User: How can a small helical protein grip a surface where greasy side chains lie among charged ones, covering the former without leaving the latter stripped of water and partners? My target is the energy transducer TonB from Shewanella, possibly a single domain of it, and my binder is an 85-residue minibinder.

Target sequence: MDKATQHCQVIGNMRPWSVDQEQRPLFRAVPGYPIQYARMSREGWVNVEVTVNEQGFVSHVEVLDSKGGKQFETETVKAVSKWRYAPKFVDGKPVSAKTWSKISCTL

Starting binder: QPYTPEILRLAREVERRLRFLERNVGRLPTAPSRWQVRVLRTWFDEVMRRAALPPDDPFAYTPSEAVELLQIIIREADPLIAEIQ

Predicted structure:
């Protein structure tokens, strides 16, 4: 455990803004680091827009911007598609809503 | 792939909680709490389905992932049960 290890982690939106009215994350899988990029010492990041439906599932992931290569985007979309939330409520009714996240992959 | 004994034990604990919540959903005081019961049921069904997939399926959960997810579902269900009791 003394060596630096490659990893991806969620950056941004790490603080809840409003616990009672915001989509609360229940589970957020971390993307795998692409093996070929790790071997090349390539780092990167992905900004995504995440649509969370009324049932708390991720219904859509859109890559807004990224750096470092397409495989970071691919791994990020796979992981984010597994995320689960408590849905957002407006006037006591669940709604589909969007949230935004940045995933950073460093060595 | 077959479920491990630990997955089966946790699944029974999840099922018991969800059945109680579903039978008593009308006693939950808020719409978000009532909706959360549906979220947890749908999520439990997905965990069990993916835990049974072949290990080489890209959507499969490993046994340790399934255990972790079932434990999260229990942790989310217990406060709802406390709202009823």
């Amino acid at each position: 455990m003394d060596k630096a290890t490659q990893h991806c982690q969620v950056i941004g939106n790490m603080r809840p803004w409003s616990v009672d009215q915001e989509q609360r994350p229940l589970f957020r899988a971390v993307p795998g680091y692409p093996i070929q990029y790790a071997r090349m010492s390539r780092e990167g990041w992905v900004n995504v827009e995440v649509t969370v439906n009324e049932q708390g599932f991720v219904s859509h992931v859109e890559v807004l911007d990224s750096k470092g290569g397409k495989q970071f985007e691919t791994e990020t979309v796979k992981a984010v598609s597994k995320w689960r939330y408590a849905p957002k409520f407006v006037d006591g009714k669940p709604v589909s809503a969007k949230t935004w996240s940045k995933i950073s992959c460093t060595l | 792939q077959p479920y491990t004994p630990e997955i089966l034990r946790l699944a029974r604990e999840v099922e018991r909680r969800l059945r109680f919540l579903e039978r008593n959903v009308g006693r939950l005081p808020t719409a978000p709490s009532r909706w959360q019961v549906r979220v947890l049921r749908t999520w439990f069904d997905e965990v069990m389905r993916r835990a049974a997939l072949p290990p080489d399926d890209p959507f499969a959960y490993t046994p340790s992932e399934a255990v972790e997810l079932l434990q999260i579902i229990i942790r989310e269900a217990d406060p709802l049960i406390a709202e009823i009791q």

Expert: The binder sets its second and third helices against target strands and loops, where nonpolar Leu26, Phe27, Phe57 and Phe89 mix with charged Arg24, Glu54 and Arg84. Every structure and effect on binding discussed here is a computational prediction, not a measurement.

User: The first trial pairs Trp35Arg with Trp43Tyr in helix 2. Trp35 hydrogen-bonds to the target's Glu54 backbone and touches Phe89 and Pro94; Trp43 covers target Leu26, Phe27 and Arg84. Does this improve or worsen binding?

Expert: It is predicted to worsen it, so the start remains the running best. The variant cannot be placed reliably on the target, which leaves its contacts unknown and neither replacement individually to blame.

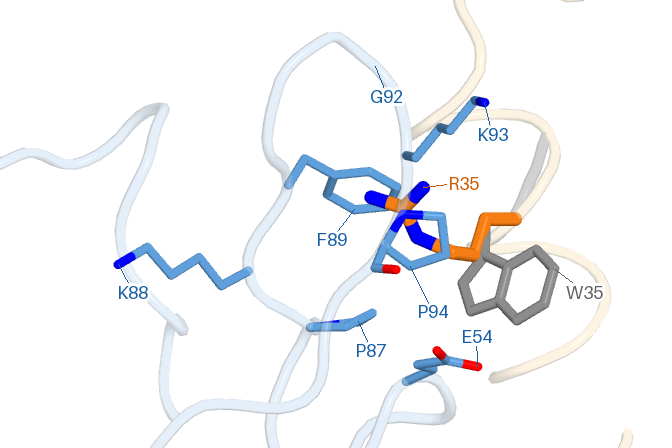
Trp35Arg laid onto the starting pose near target Glu54, Phe89 and Pro94, with the old side chain gray, the new one orange and target residues blue. In every panel, a dashed line is a polar contact in that particular model; some don't hold up in repeat predictions, and the text doesn't count them.

User: Would Trp43Ile with Glu46Asp outcompete the running best? Glu46, also in helix 2, only grazes target Phe57 and Arg84.

Expert: Yes, by a large predicted margin, and both carry forward. Ile43 rests against target Phe57 and Arg84, while Asp46 touches Phe57 and forms a salt bridge with Arg84. Binder Tyr61 also gains a hydrogen bond to that arginine. The smaller side chains may let the helix settle better, though their contributions cannot be separated.

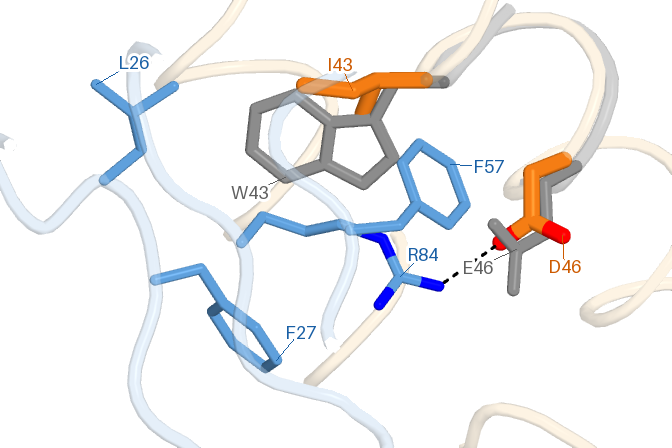
Trp43Ile and Glu46Asp with target Leu26, Phe27, Phe57 and Arg84.

User: Thr42 in helix 2 leans on target Phe57. Does Thr42Asn reduce affinity?

Expert: No, it raises predicted affinity and joins the running best. Asn42 keeps that contact and adds a hydrogen bond to target Gln55, probably because its amide reaches farther than threonine's hydroxyl.

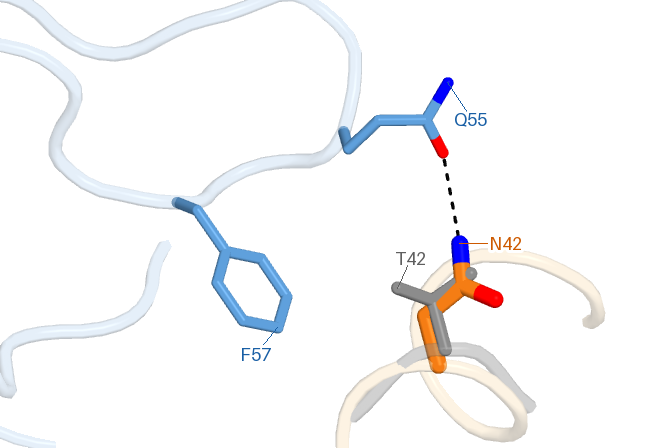
Thr42Asn beside target Gln55 and Phe57.

User: Glu76 in helix 3 forms a salt bridge with target Arg24 and touches Leu26. Is Glu76Gln better or worse for binding?

Expert: Far worse in the prediction, so glutamate stays. Gln76 still touches Leu26, but the salt bridge is gone. Since the two side chains are similar in size, losing the charge is the likely cause.

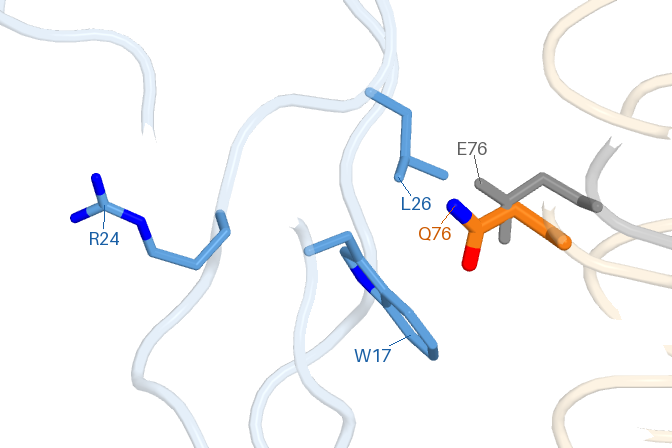
Glu76Gln near target Trp17, Arg24 and Leu26.

User: Tyr61, in a binder loop, touches target Lys82 and hydrogen-bonds to Arg84. Would Tyr61Phe beat the running best?

Expert: Yes, it is expected to, and it is kept. Phe61 retains the Lys82 contact without the hydrogen bond, and binder Glu65 now meets target Phe27. Perhaps the hydroxyl's bond does not repay the cost of shedding water.

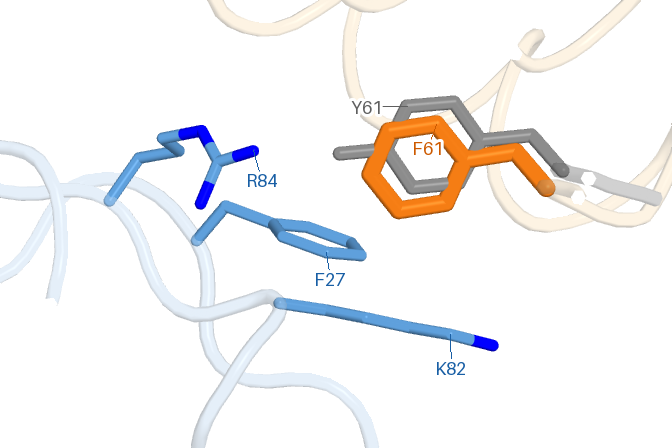
Tyr61Phe among target Phe27, Lys82 and Arg84.

User: Back at the glutamate that pairs with target Arg24, does Glu76Ile lower affinity?

Expert: Yes, computed affinity falls sharply, and the replacement is dropped. Ile76 lies against target Leu26, but a nonpolar contact apparently cannot stand in for the charge pair.

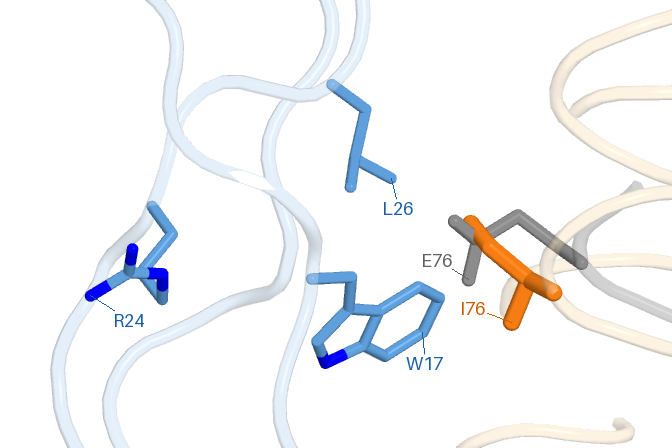
Glu76Ile near target Trp17, Arg24 and Leu26.

User: In helix 2, Val39 touches target Pro87, and Arg50 sits near the like charge of target Arg84. Does Val39His with Arg50Asn help or hurt?

Expert: It hurts predicted binding, so neither is kept. His39 hydrogen-bonds to the target backbone at Gln55 and Tyr85 and touches Gly56 and Pro87, while Asn50 hardly reaches Arg84. However, binder Trp35 loses its backbone bond and Ile43 its Arg84 contact. These losses may outweigh the new bonds and any relief from repulsion.

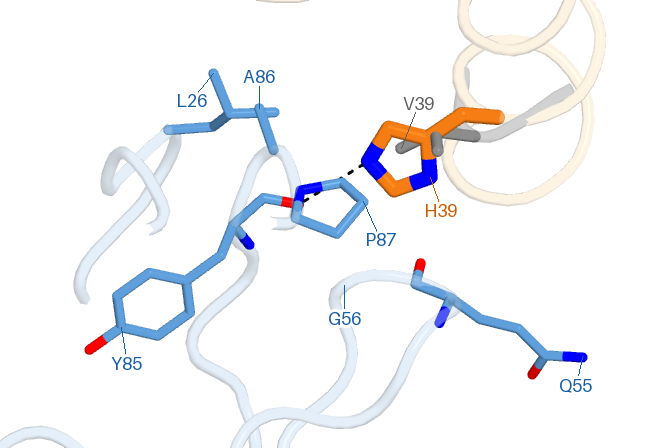
Val39His with target Gln55, Gly56, Tyr85 and Pro87.

User: Phe61 touches target Lys82, and Leu69 in helix 3 touches target Phe27. Would Phe61Trp with Leu69Met outcompete the running best?

Expert: Plausibly not; they are modelled as evenly matched, so nothing changes. Both keep their partners, with Trp61 adding target Phe27 and Met69 adding Arg84, but binder Glu65 leaves Phe27. The variant may simply trade one contact for others.

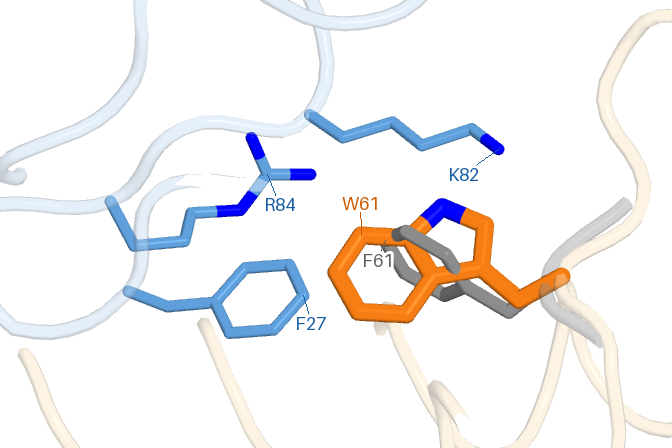
Phe61Trp among target Phe27, Lys82 and Arg84.

User: Pro32 in helix 2 meets target Phe89, while Ile43 meets Phe57 and Arg84. Does Pro32Phe with Ile43Leu reduce affinity?

Expert: Yes, the predicted drop is large, and both are discarded. Phe32 reaches target Asp20 and Gln21 as well as Phe89, but Leu43 loses Phe57 and binder Trp35 loses its backbone bond. Either the added bulk or the altered branching could be unsettling the helix.

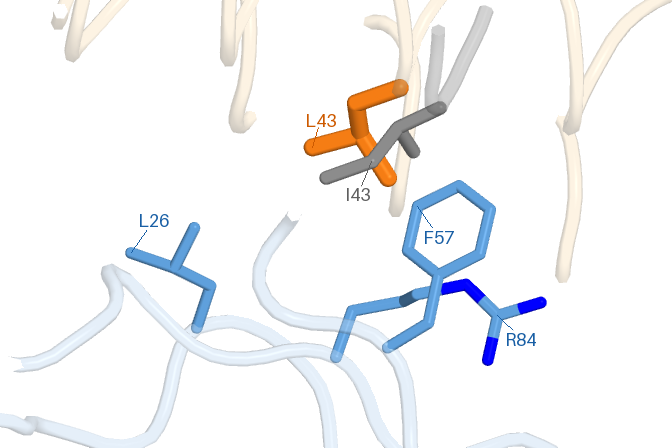
Ile43Leu with target Leu26, Phe57 and Arg84.

User: Glu65 in helix 3 touches target Phe27 and Lys82, forming a salt bridge with the lysine. Does Glu65Asp improve or worsen binding?

Expert: Neither; the prediction looks neutral, and Glu65 stays. The shorter Asp65 keeps only Phe27. Possibly in compensation, binder Pro58 gains a backbone hydrogen bond to Lys82, and Phe61 reaches Phe27.

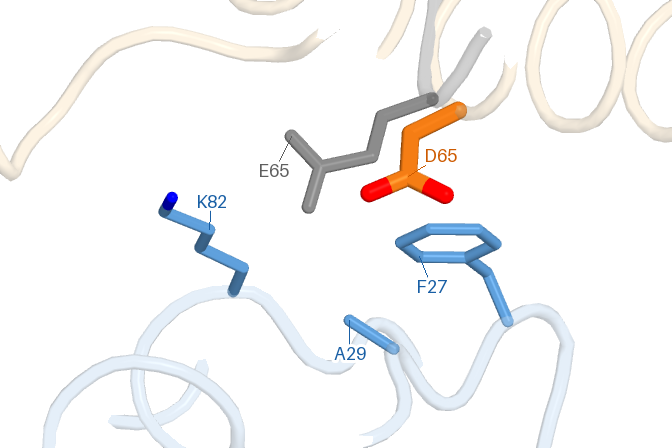
Glu65Asp near target Phe27, Ala29 and Lys82.

User: Trp35 still bonds to the target's Glu54 backbone and touches Phe89 and Pro94; neighbouring Gln36 merely brushes target Arg24, Leu26, Ala86 and Pro87. Would Trp35Tyr with Gln36Met beat the running best?

Expert: Yes, it is predicted to, and it becomes the running best. Tyr35 preserves those interactions and also nestles against target Glu54 and Pro87. Met36 settles on target Ala86, and binder Pro32 gains Gly92. A closer fit seems likely, though either replacement could be responsible.

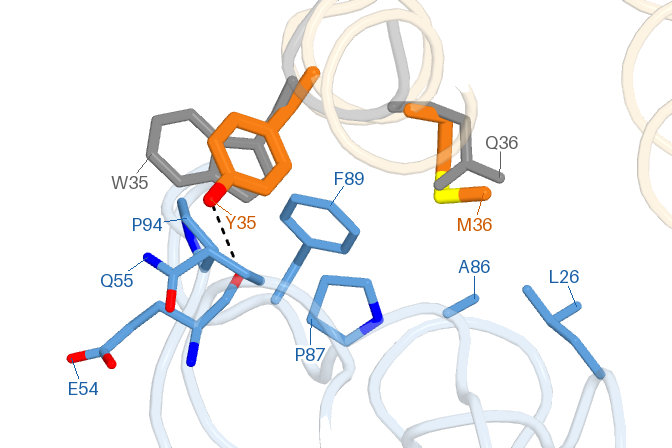
Trp35Tyr and Gln36Met with target Glu54, Ala86, Pro87, Phe89 and Pro94.

User: With Tyr35 against those target loops and Leu69 on target Phe27, does Tyr35Ser with Leu69Lys weaken binding?

Expert: Yes, modelled binding is much weaker, so neither carries forward. Ser35 touches only Phe89, while Lys69 stays on Phe27. Binder Ala31 and Met36 gain contacts, but Ala60 and Phe61 lose target Lys82, and Glu65 loses Phe27. Removing the ring and putting a charge on a nonpolar patch may both cost something.

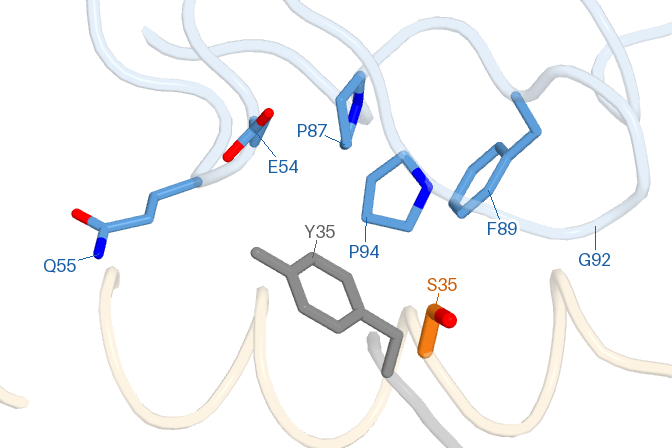
Tyr35Ser with target Glu54, Pro87, Phe89 and Pro94.

User: Ile43 contacts target Phe57 and Arg84; Ile72 in helix 3 contacts target Leu26 and Phe27. Does Ile43Phe with Ile72Ala help or hurt?

Expert: Neither, by prediction, and the running best stands. Phe43 adds target Gly56, and binder Met36, Phe61 and Leu69 pick up contacts, while Ala72 scarcely reaches its partners. Gains elsewhere may offset the smaller side chain at 72.

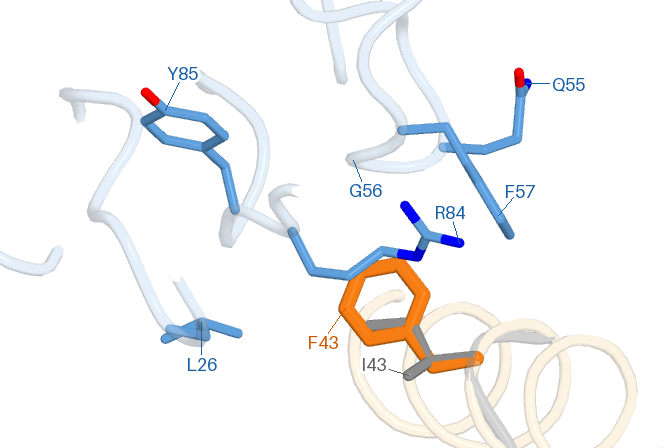
Ile43Phe with target Gly56, Phe57 and Arg84.

User: Would Glu76Tyr, replacing the acid beside target Arg24 and Leu26, outcompete the running best?

Expert: No, it is expected to lose, so Glu76 remains. Tyr76 touches Leu26 without a salt bridge; binder Met36 gains Leu26, and Pro32 loses target Gly92. The penalty is milder than with glutamine or isoleucine, but missing charge is again the likely cause.

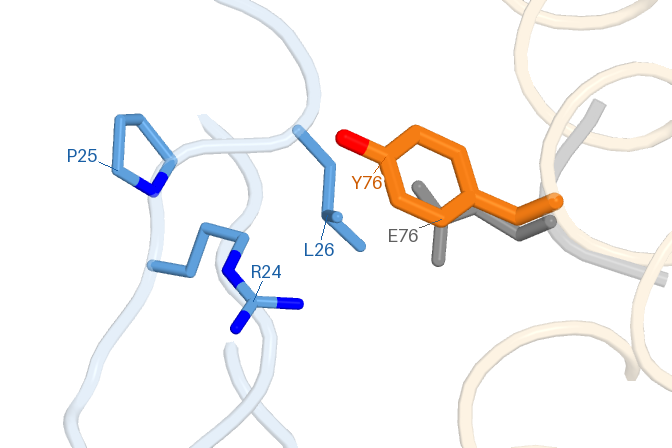
Glu76Tyr beside target Arg24, Pro25 and Leu26.

User: Tyr35 bonds to the target's Glu54 backbone, and Ile43 lies on Phe57 and Arg84. Does Tyr35His with Ile43Phe reduce affinity?

Expert: No, computed affinity is about the same, and the running best is unchanged. His35 keeps the bond and target Phe89 and Pro94, but gives up packing against Glu54 and Pro87. Phe43 again adds Gly56, and binder Met36, Val39 and Phe61 gain contacts. Another hydrogen-bonding ring seems acceptable at 35, at least in this pairing.

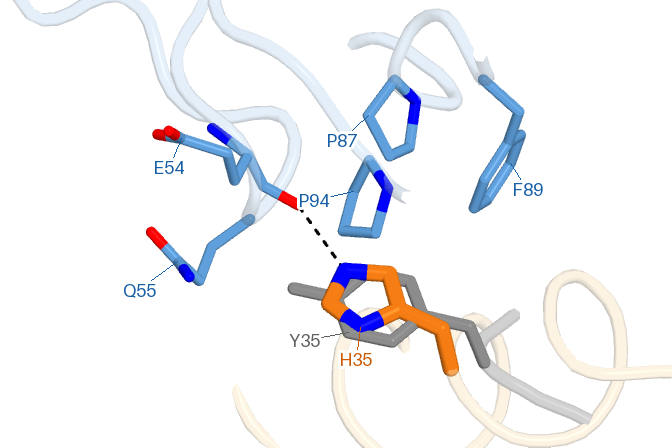
Tyr35His with target Glu54, Pro87, Phe89 and Pro94.

User: Take that same tyrosine, along with Ile72 on target Leu26 and Phe27. Does Tyr35Leu with Ile72Leu improve or worsen binding?

Expert: It greatly worsens predicted binding and is set aside. Leu35 touches target Phe89 and Pro94, but its side chain cannot hydrogen-bond. Leu72 loses Phe27, while binder Pro32 and Ile43 lose Gly92 and Phe57 respectively. The missing backbone bond fits earlier trials, though this pair does not isolate it.

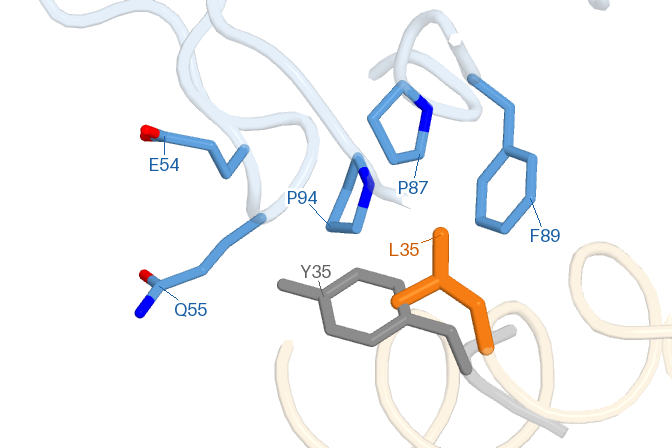
Tyr35Leu with target Glu54, Pro87, Phe89 and Pro94.

User: Phe61 rests on target Lys82. Would Phe61His beat the running best?

Expert: Plausibly not; they are predicted to be level, and Phe61 stays. His61 keeps Lys82, while binder Ala31 takes over from Pro32 against target Gly92. This loop position appears to tolerate several rings.

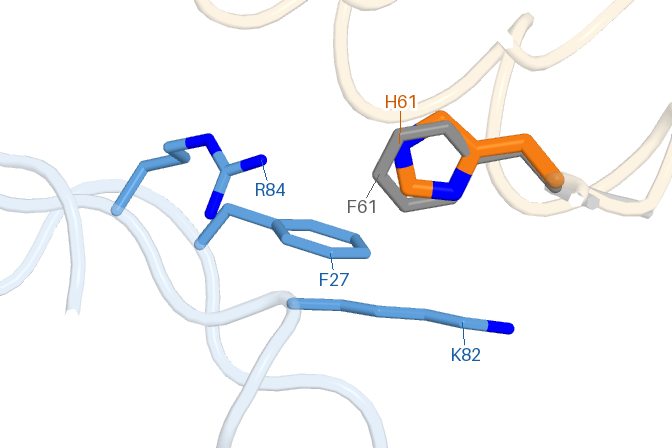
Phe61His among target Phe27, Lys82 and Arg84.

User: Which design is best overall?

Expert: The one carrying Trp35Tyr, Gln36Met, Thr42Asn, Trp43Ile, Glu46Asp and Tyr61Phe. Its predicted binding is far better than the start's, and its interface is confidently modelled.

Final binder: QPYTPEILRLAREVERRLRFLERNVGRLPTAPSRYMVRVLRNIFDDVMRRAALPPDDPFAFTPSEAVELLQIIIREADPLIAEIQ

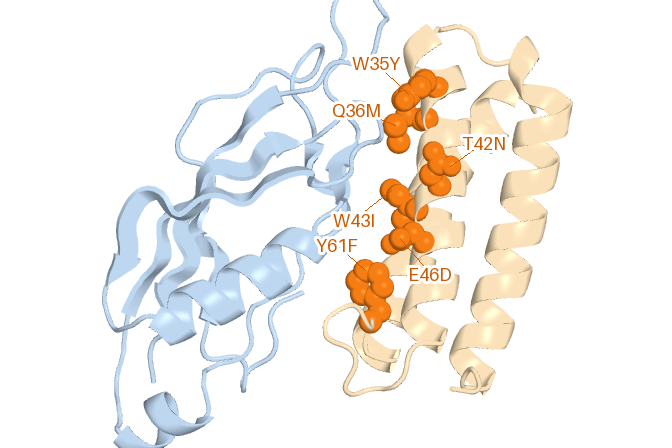
The final complex, with the target pale blue, the binder pale orange and side chains that differ from the start as orange spheres.

User: So what does this target want from a binder?

Expert: The predictions favor acids facing its arginines. The clearest case is binder Glu76 with target Arg24; Asp46 with target Arg84 is supported only alongside Ile43. At binder position 35, they favor a ring that covers target Phe89 and Pro94 while hydrogen-bonding to the Glu54 backbone.

Around these, the favored design supplies nonpolar contacts: Pro32, Met36 and Val39 against target Phe89, Ala86 and Pro87, Ile43 against Phe57, and Leu69 and Ile72 around Phe27. Binder position 61 does better with phenylalanine than tyrosine, and histidine is comparable to phenylalanine. Asparagine is preferred to threonine at 42, although its bond to target Gln55 is not evident in the final model.

The predictions argue against removing the charge at 76, and against combinations that sacrifice position 35's backbone bond, even when they add contacts elsewhere.